A glutamine in a loop of the target, a nitrilase from leotiomyceta, sat where two parts of the starting binder met. The binder's strand arrived on one side and its first helix on the other.

The target sequence, possibly just one domain of the enzyme: MSSSSKVRVAVTQAEPVWLDLAGAVKKTCDLIQEAAQEGAQLIAFPECWIPGYPCWIWTRLVDFDLNVKYIKNSIKLNSPEMKTIQKCALENNITVSLGFSENDNDSIYIAQAMIGADGEIKTHRRR

The starting minibinder, 63 residues long: DDDVDIFGVNPKGDPFSDEERRRFIMRQTLYTLMEIVKDSPDLSEELKEILKKLMKAIEELLN

Every structure here was computed, and every change in binding reflects how a structure prediction model rated the interface, with nothing measured.

That glutamine was the target's Q13. The binder's strand paired with the target's V7, V9 and V11, its first helix crossed the target's P46, Y53 and Q112, and its second helix reached M114. Each round mutated the binder that was best so far, which I'll call the baseline.

In round one, M26F with E35S, both in the first helix, was predicted to disfavor binding. F26 covered the target's V11 and Q13, as methionine had. S35 hydrogen-bonded to the target's Q112 and R125, but the glutamate's negative charge near that arginine was gone, and the binder's strand lost contacts. Neither mutation could be blamed alone.

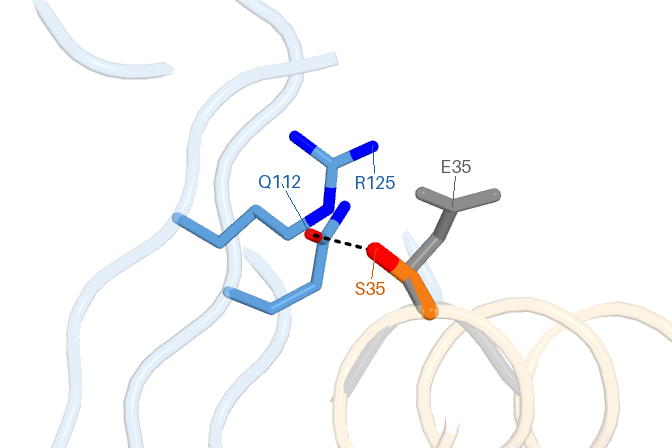
E35S beside the target's Q112 and R125, with the old side chain gray, the new one orange and target residues blue. Each close-up shows one of several predicted models, with close polar atoms joined by dashes; a bond that most other predictions lack is treated as absent in the text.

In round two, the predicted effect of T29S was strongly negative, and the model could no longer place the binder with confidence. This helix threonine had rested against the target's A44, F45 and P46. Serine keeps the hydroxyl but lacks the methyl, so the fit of that methyl probably mattered.

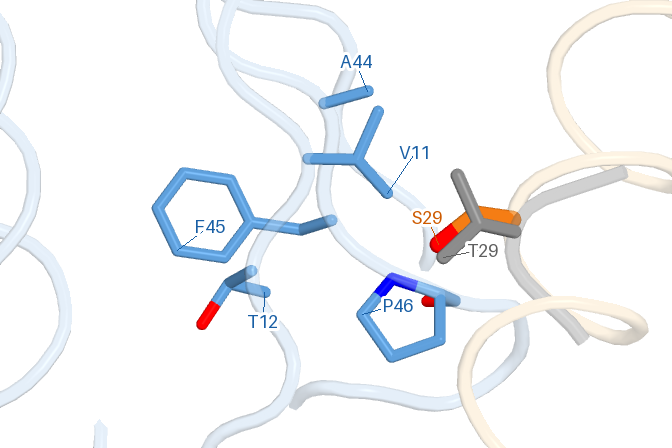
T29S with the target's V11, T12, A44, F45 and P46.

What M26Q and I36W did in round three, basically, was sharply reduce predicted binding. Again, no reliable complex emerged. Glutamine put a polar group where methionine had met the target's V11, and tryptophan added bulk where isoleucine had fitted against Q112 and M114. Either could have been the trouble.

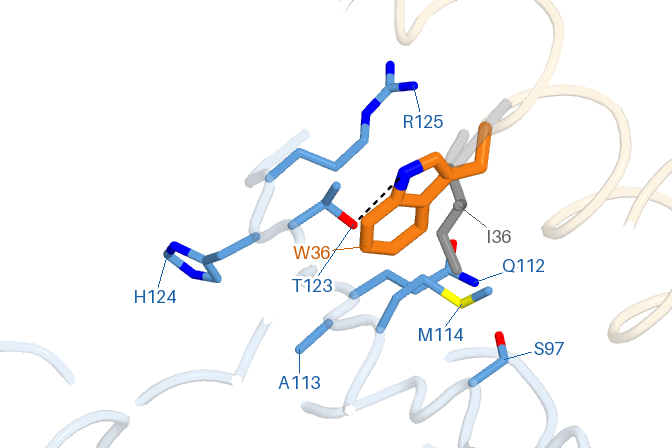
I36W among the target's S97, Q112, M114, T123 and R125.

Round four's F7Y and E35A variant performed worse than the baseline in the model. On the strand, tyrosine kept the backbone pairing and gained a hydrogen bond to the backbone of the target's A35, but lost phenylalanine's packing against V9 and A40. The binder's new alanine still touched Q112 but gave up the bond to R125.

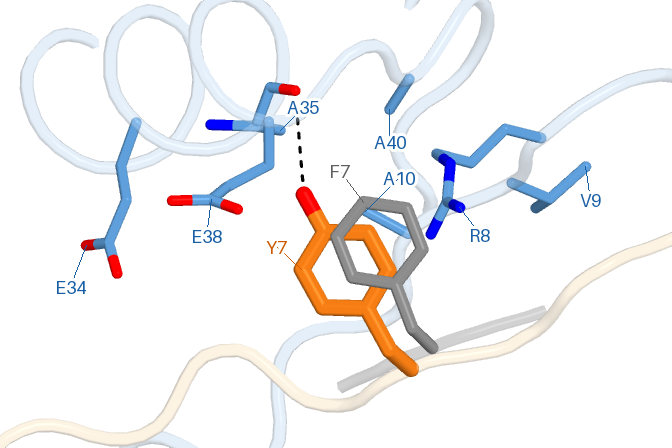
F7Y near the target's R8, V9, A10, A35, E38 and A40.

Honestly, round five's F7Y and L54I mutant looked like a step backward in the prediction. Tyrosine again missed the target's A40. In the second helix, leucine had covered the target's V9 and V11, while isoleucine, which branches closer to the backbone, met V9 and L42. The starting design remained the baseline.

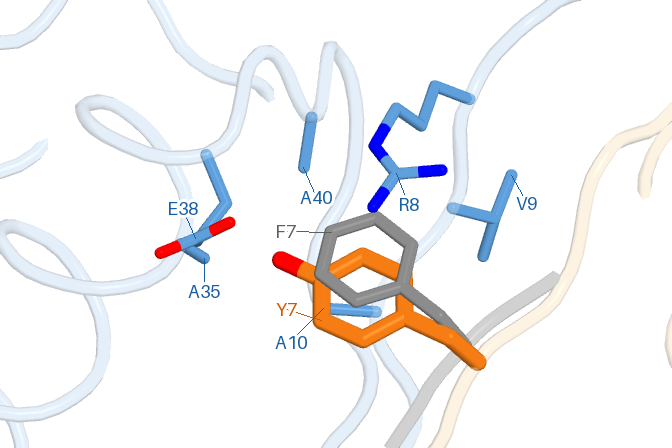
F7Y with the target's R8, V9, A10, E38 and A40.

In round six, Q28T and T32A made the binder's predicted binding better. T28 kept the backbone bond to the target's E47 and the packing against Y53, letting go of P46. A32 lost threonine's hydrogen bond to E47 and only grazed the surface. Perhaps smaller side chains let the first helix settle more comfortably. Both were carried forward.

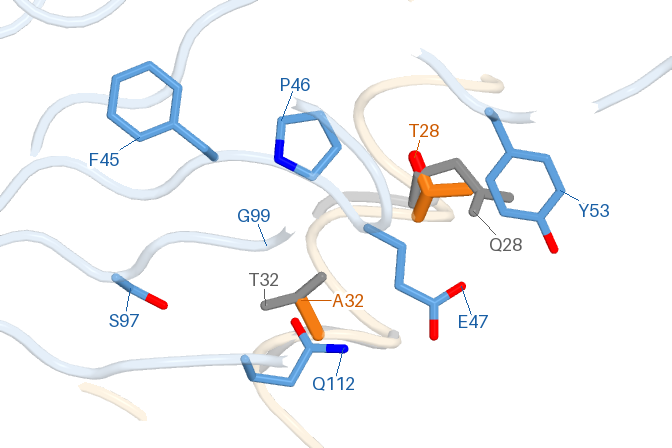
T32A and Q28T facing the target's F45, P46, E47, Y53 and Q112.

Round seven's V9I and M26F were predicted to favor binding. On the strand, isoleucine kept valine's packing against the target's A10, L31, E34 and A35, lost T12, and added a backbone bond to Q13. F26 reached both V11 and Q13, where the baseline's methionine had reached only V11. Slightly larger nonpolar groups may have filled these spots better, and the pair joined the baseline.

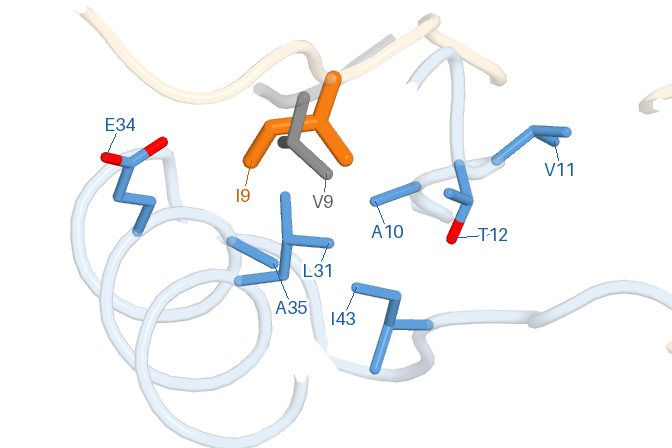
V9I among the target's A10, V11, T12, L31, E34 and A35.

In round eight, the computed effect of G8P was positive. Glycine had only brushed the target's V11 and Q13. Proline packed against Q13, and the binder's N10 gained a hydrogen bond to that same glutamine. Proline also restricts the backbone, which may have held the strand in a useful shape. This became the baseline.

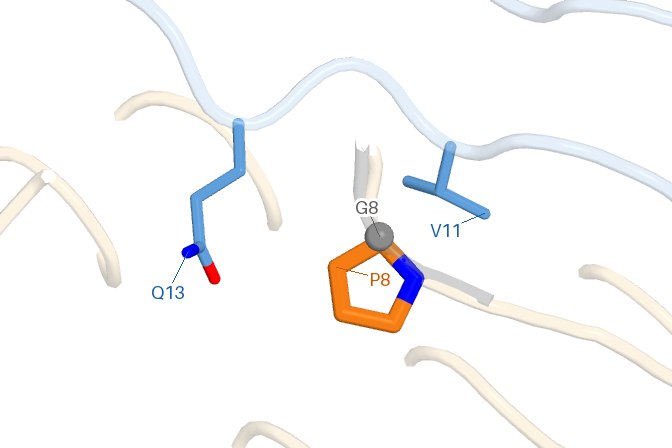
G8P beside the target's V11 and Q13.

What F7Y did by itself, in round nine, was reduce predicted binding. The backbone pairing survived, but packing against the target's V9 and A40 went, as did the bond from the binder's N10 to Q13. The added hydroxyl seemed a poor match for this snug, partly nonpolar site.

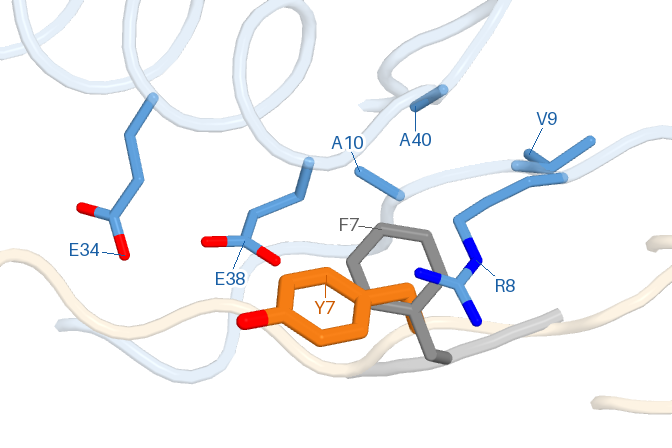
F7Y against the target's R8, V9, A10, E38 and A40.

Round ten's S40M variant was predicted to perform worse than the baseline. Serine, in the loop between the helices, had hardly met the target's T123 and R125. Methionine reached M114, but the binder's F24 came off Y53 and its N10 stopped packing against Q13. The new contact may have come at the cost of the fit elsewhere.

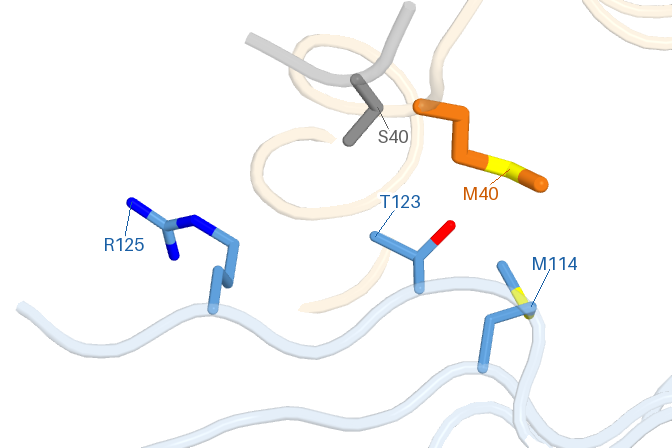
S40M near the target's M114, T123 and R125.

Honestly, the I6A mutant in round eleven looked like a wash in the model. Isoleucine had leaned on the target's V9, which alanine only skimmed. The binder's V4 picked up that contact, possibly compensating. The baseline kept isoleucine.

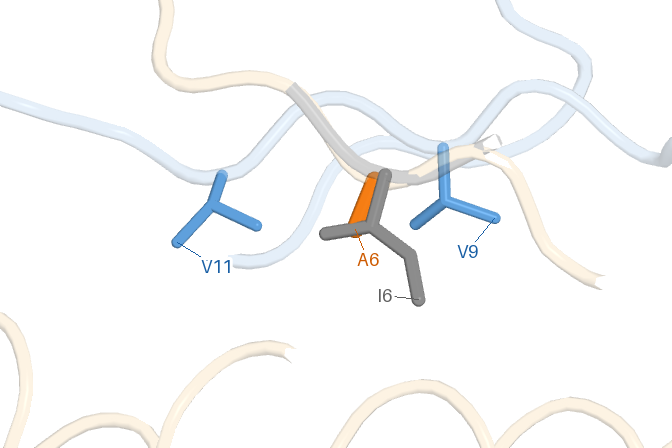
I6A beside the target's V9 and V11.

In round twelve, D3K and F7Y made predicted binding much worse. K3 kept aspartate's backbone bond to the target's V7, while Y7 again lost V9 and A40. The drop was larger than with F7Y alone, so reversing the charge near the target's K6 and R8 may have added a penalty.

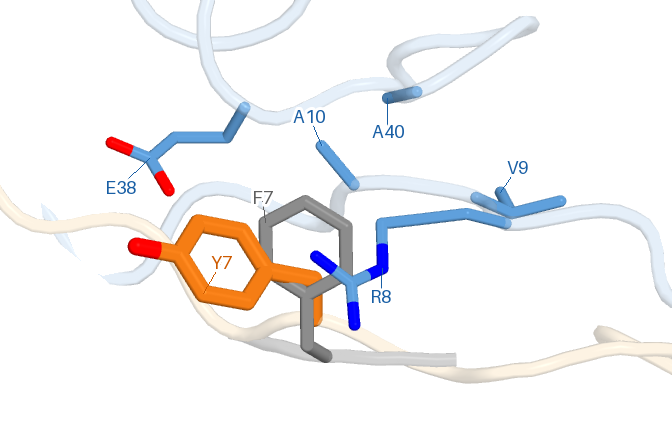
F7Y with the target's R8, V9, A10, E38 and A40.

Round thirteen's F24L and A32L, in the first helix, were predicted to strongly disfavor binding. Phenylalanine had lain against the target's Y53, but leucine found no lasting partner. L32 pressed on Q112, where alanine had left room, and the binder's T29 slipped off A44. Lost aromatic packing and crowding were both plausible causes.

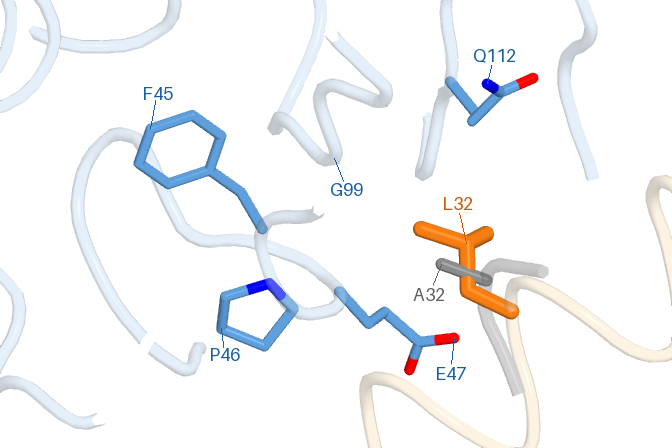
A32L facing the target's F45, P46, E47, G99 and Q112.

In round fourteen, the modelled effect of I6F with F26M was strongly negative. F6 still touched the target's V9, and M26 still touched V11 and Q13, so their own contacts explained little. Nearby, though, the binder's N10 lost both its packing and its hydrogen bond with Q13.

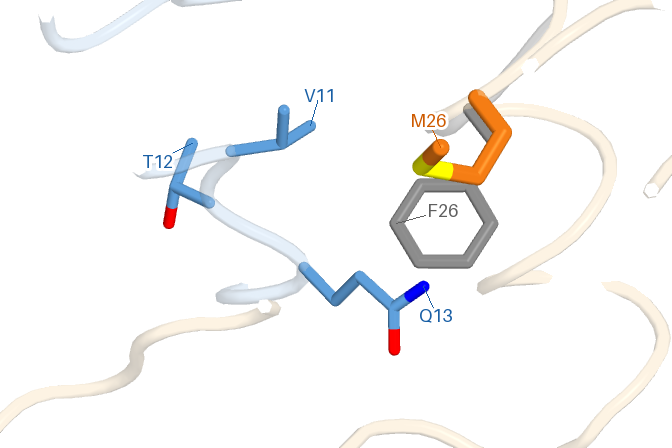
F26M with the target's V11, T12 and Q13.

What F7Y and I9F did in round fifteen, basically, was cut predicted binding severely. Y7 lost the target's E38 and A40. F9 kept isoleucine's partners and added T12, L31 and I43. That fell well below F7Y alone, suggesting the ring was too large between the strand and the target's helix, despite touching more.

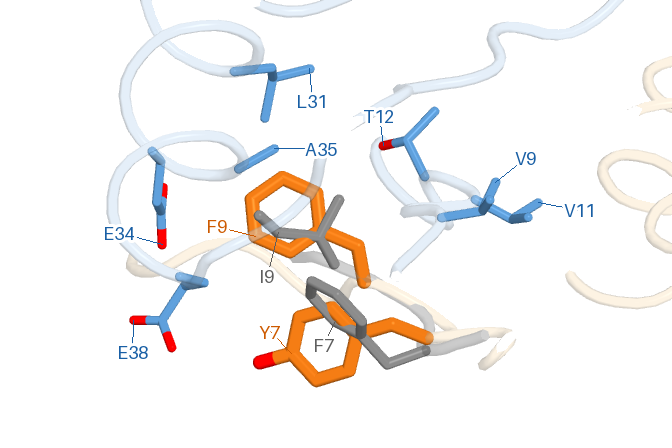
I9F and F7Y among the target's V9, T12, L31, E34, A35 and E38.

Round sixteen's D42P and E46Q variant performed far worse than the baseline in the prediction. Loop position 42 hardly reached the target's K122 before or after, and position 46, in the second helix, had no persistent contact either way. Their contacts didn't explain the drop. Proline may have strained the loop, or the lost negative charges may have mattered.

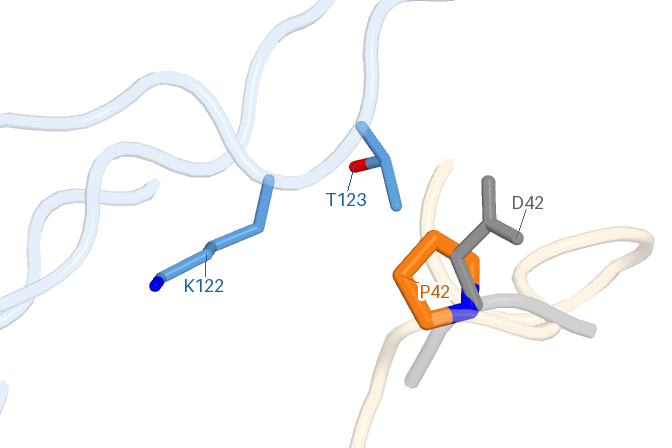
D42P near the target's K122 and T123.

Honestly, round seventeen's F16L and T29L mutant looked like a big step backward for predicted binding. In the loop after the strand, L16 kept the target's Q13, A14 and E15, and in the helix, L29 kept A44, F45 and P46. The binder's F26, however, lost V11. Given the serine result, position 29 may have needed something threonine's size, though F16L clouded that reading.

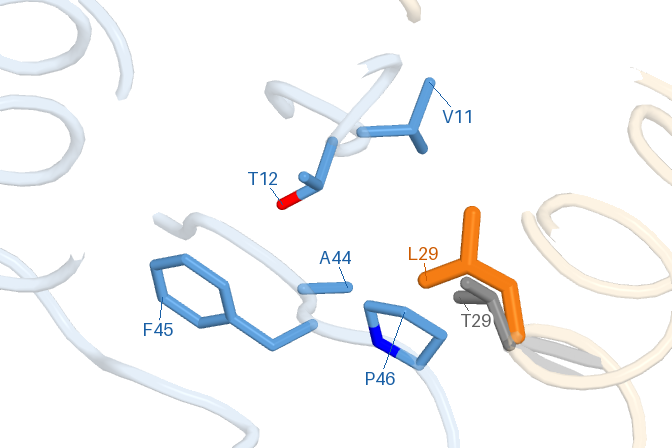
T29L with the target's V11, T12, A44, F45 and P46.

In round eighteen, K12Y and F26L made computed binding far worse. Loop residue 12 traded a backbone bond to the target's E34 for contact with D30, and lost its positive charge beside those acids. L26 kept Q13 but no longer covered V11. The two effects couldn't be separated.

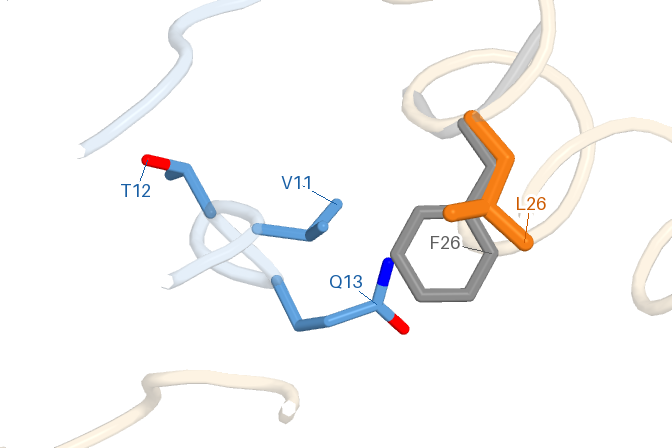
F26L beside the target's V11, T12 and Q13.

Round nineteen's P41T was predicted to have a neutral influence on binding. Neither proline nor threonine held on to the target from this loop position. The bond from the binder's N10 to Q13 vanished here too, so that loss alone was no reliable sign of a poorer design. The baseline stood.

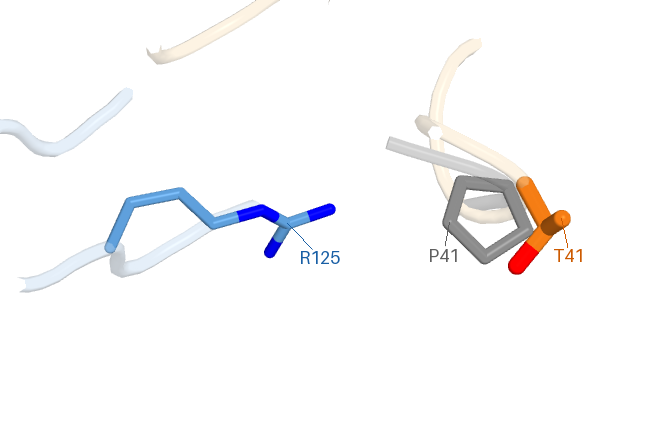
P41T with the target's R125.

The best design was therefore the one from round eight, carrying G8P, V9I, M26F, Q28T and T32A. Its modelled interface was confident, and its predicted binding was far better than the starting design's.

Its sequence: DDDVDIFPINPKGDPFSDEERRRFIFRTTLYALMEIVKDSPDLSEELKEILKKLMKAIEELLN

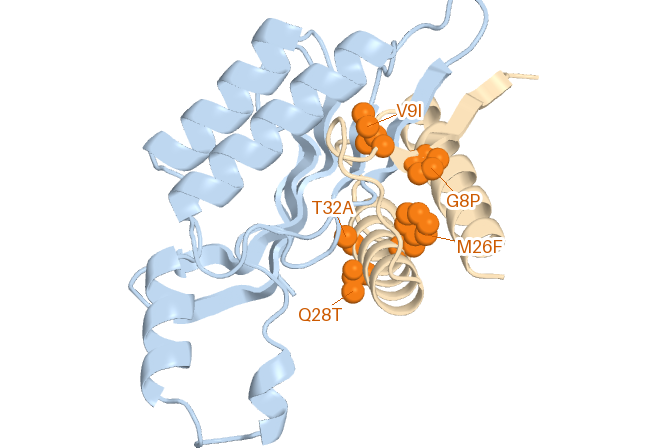
The whole final complex, with the target pale blue, the binder pale orange and the side chains changed from the start as orange spheres.

So what did this target want? The predictions favored a strand paired along the target's V7 to Q13, with binder D5 salt-bridging R8, phenylalanine at 7, proline at 8 and a medium, branched side chain at 9. In the first helix, they favored aromatic rings at 24 and 26, against the target's Y53 and V11, threonine at 29 against A44 to P46, and small residues at 28 and 32. The binder's R21 paired with the target's E15, while its I36, L43 and L47 covered M114. Apart from positions 7, 8 and 29, those side-chain preferences rested on paired mutations or contacts alone.

The predictions tolerated alanine at binder position 6 and threonine at 41. They argued against tyrosine at 7, serine at 29 and methionine at 40, and, less directly, against extra bulk at 9, 29, 32 or 36 and removing the binder's acidic residues. Above all, they favored side chains that fitted the available space, since touching more of the target was no guarantee of better predicted binding.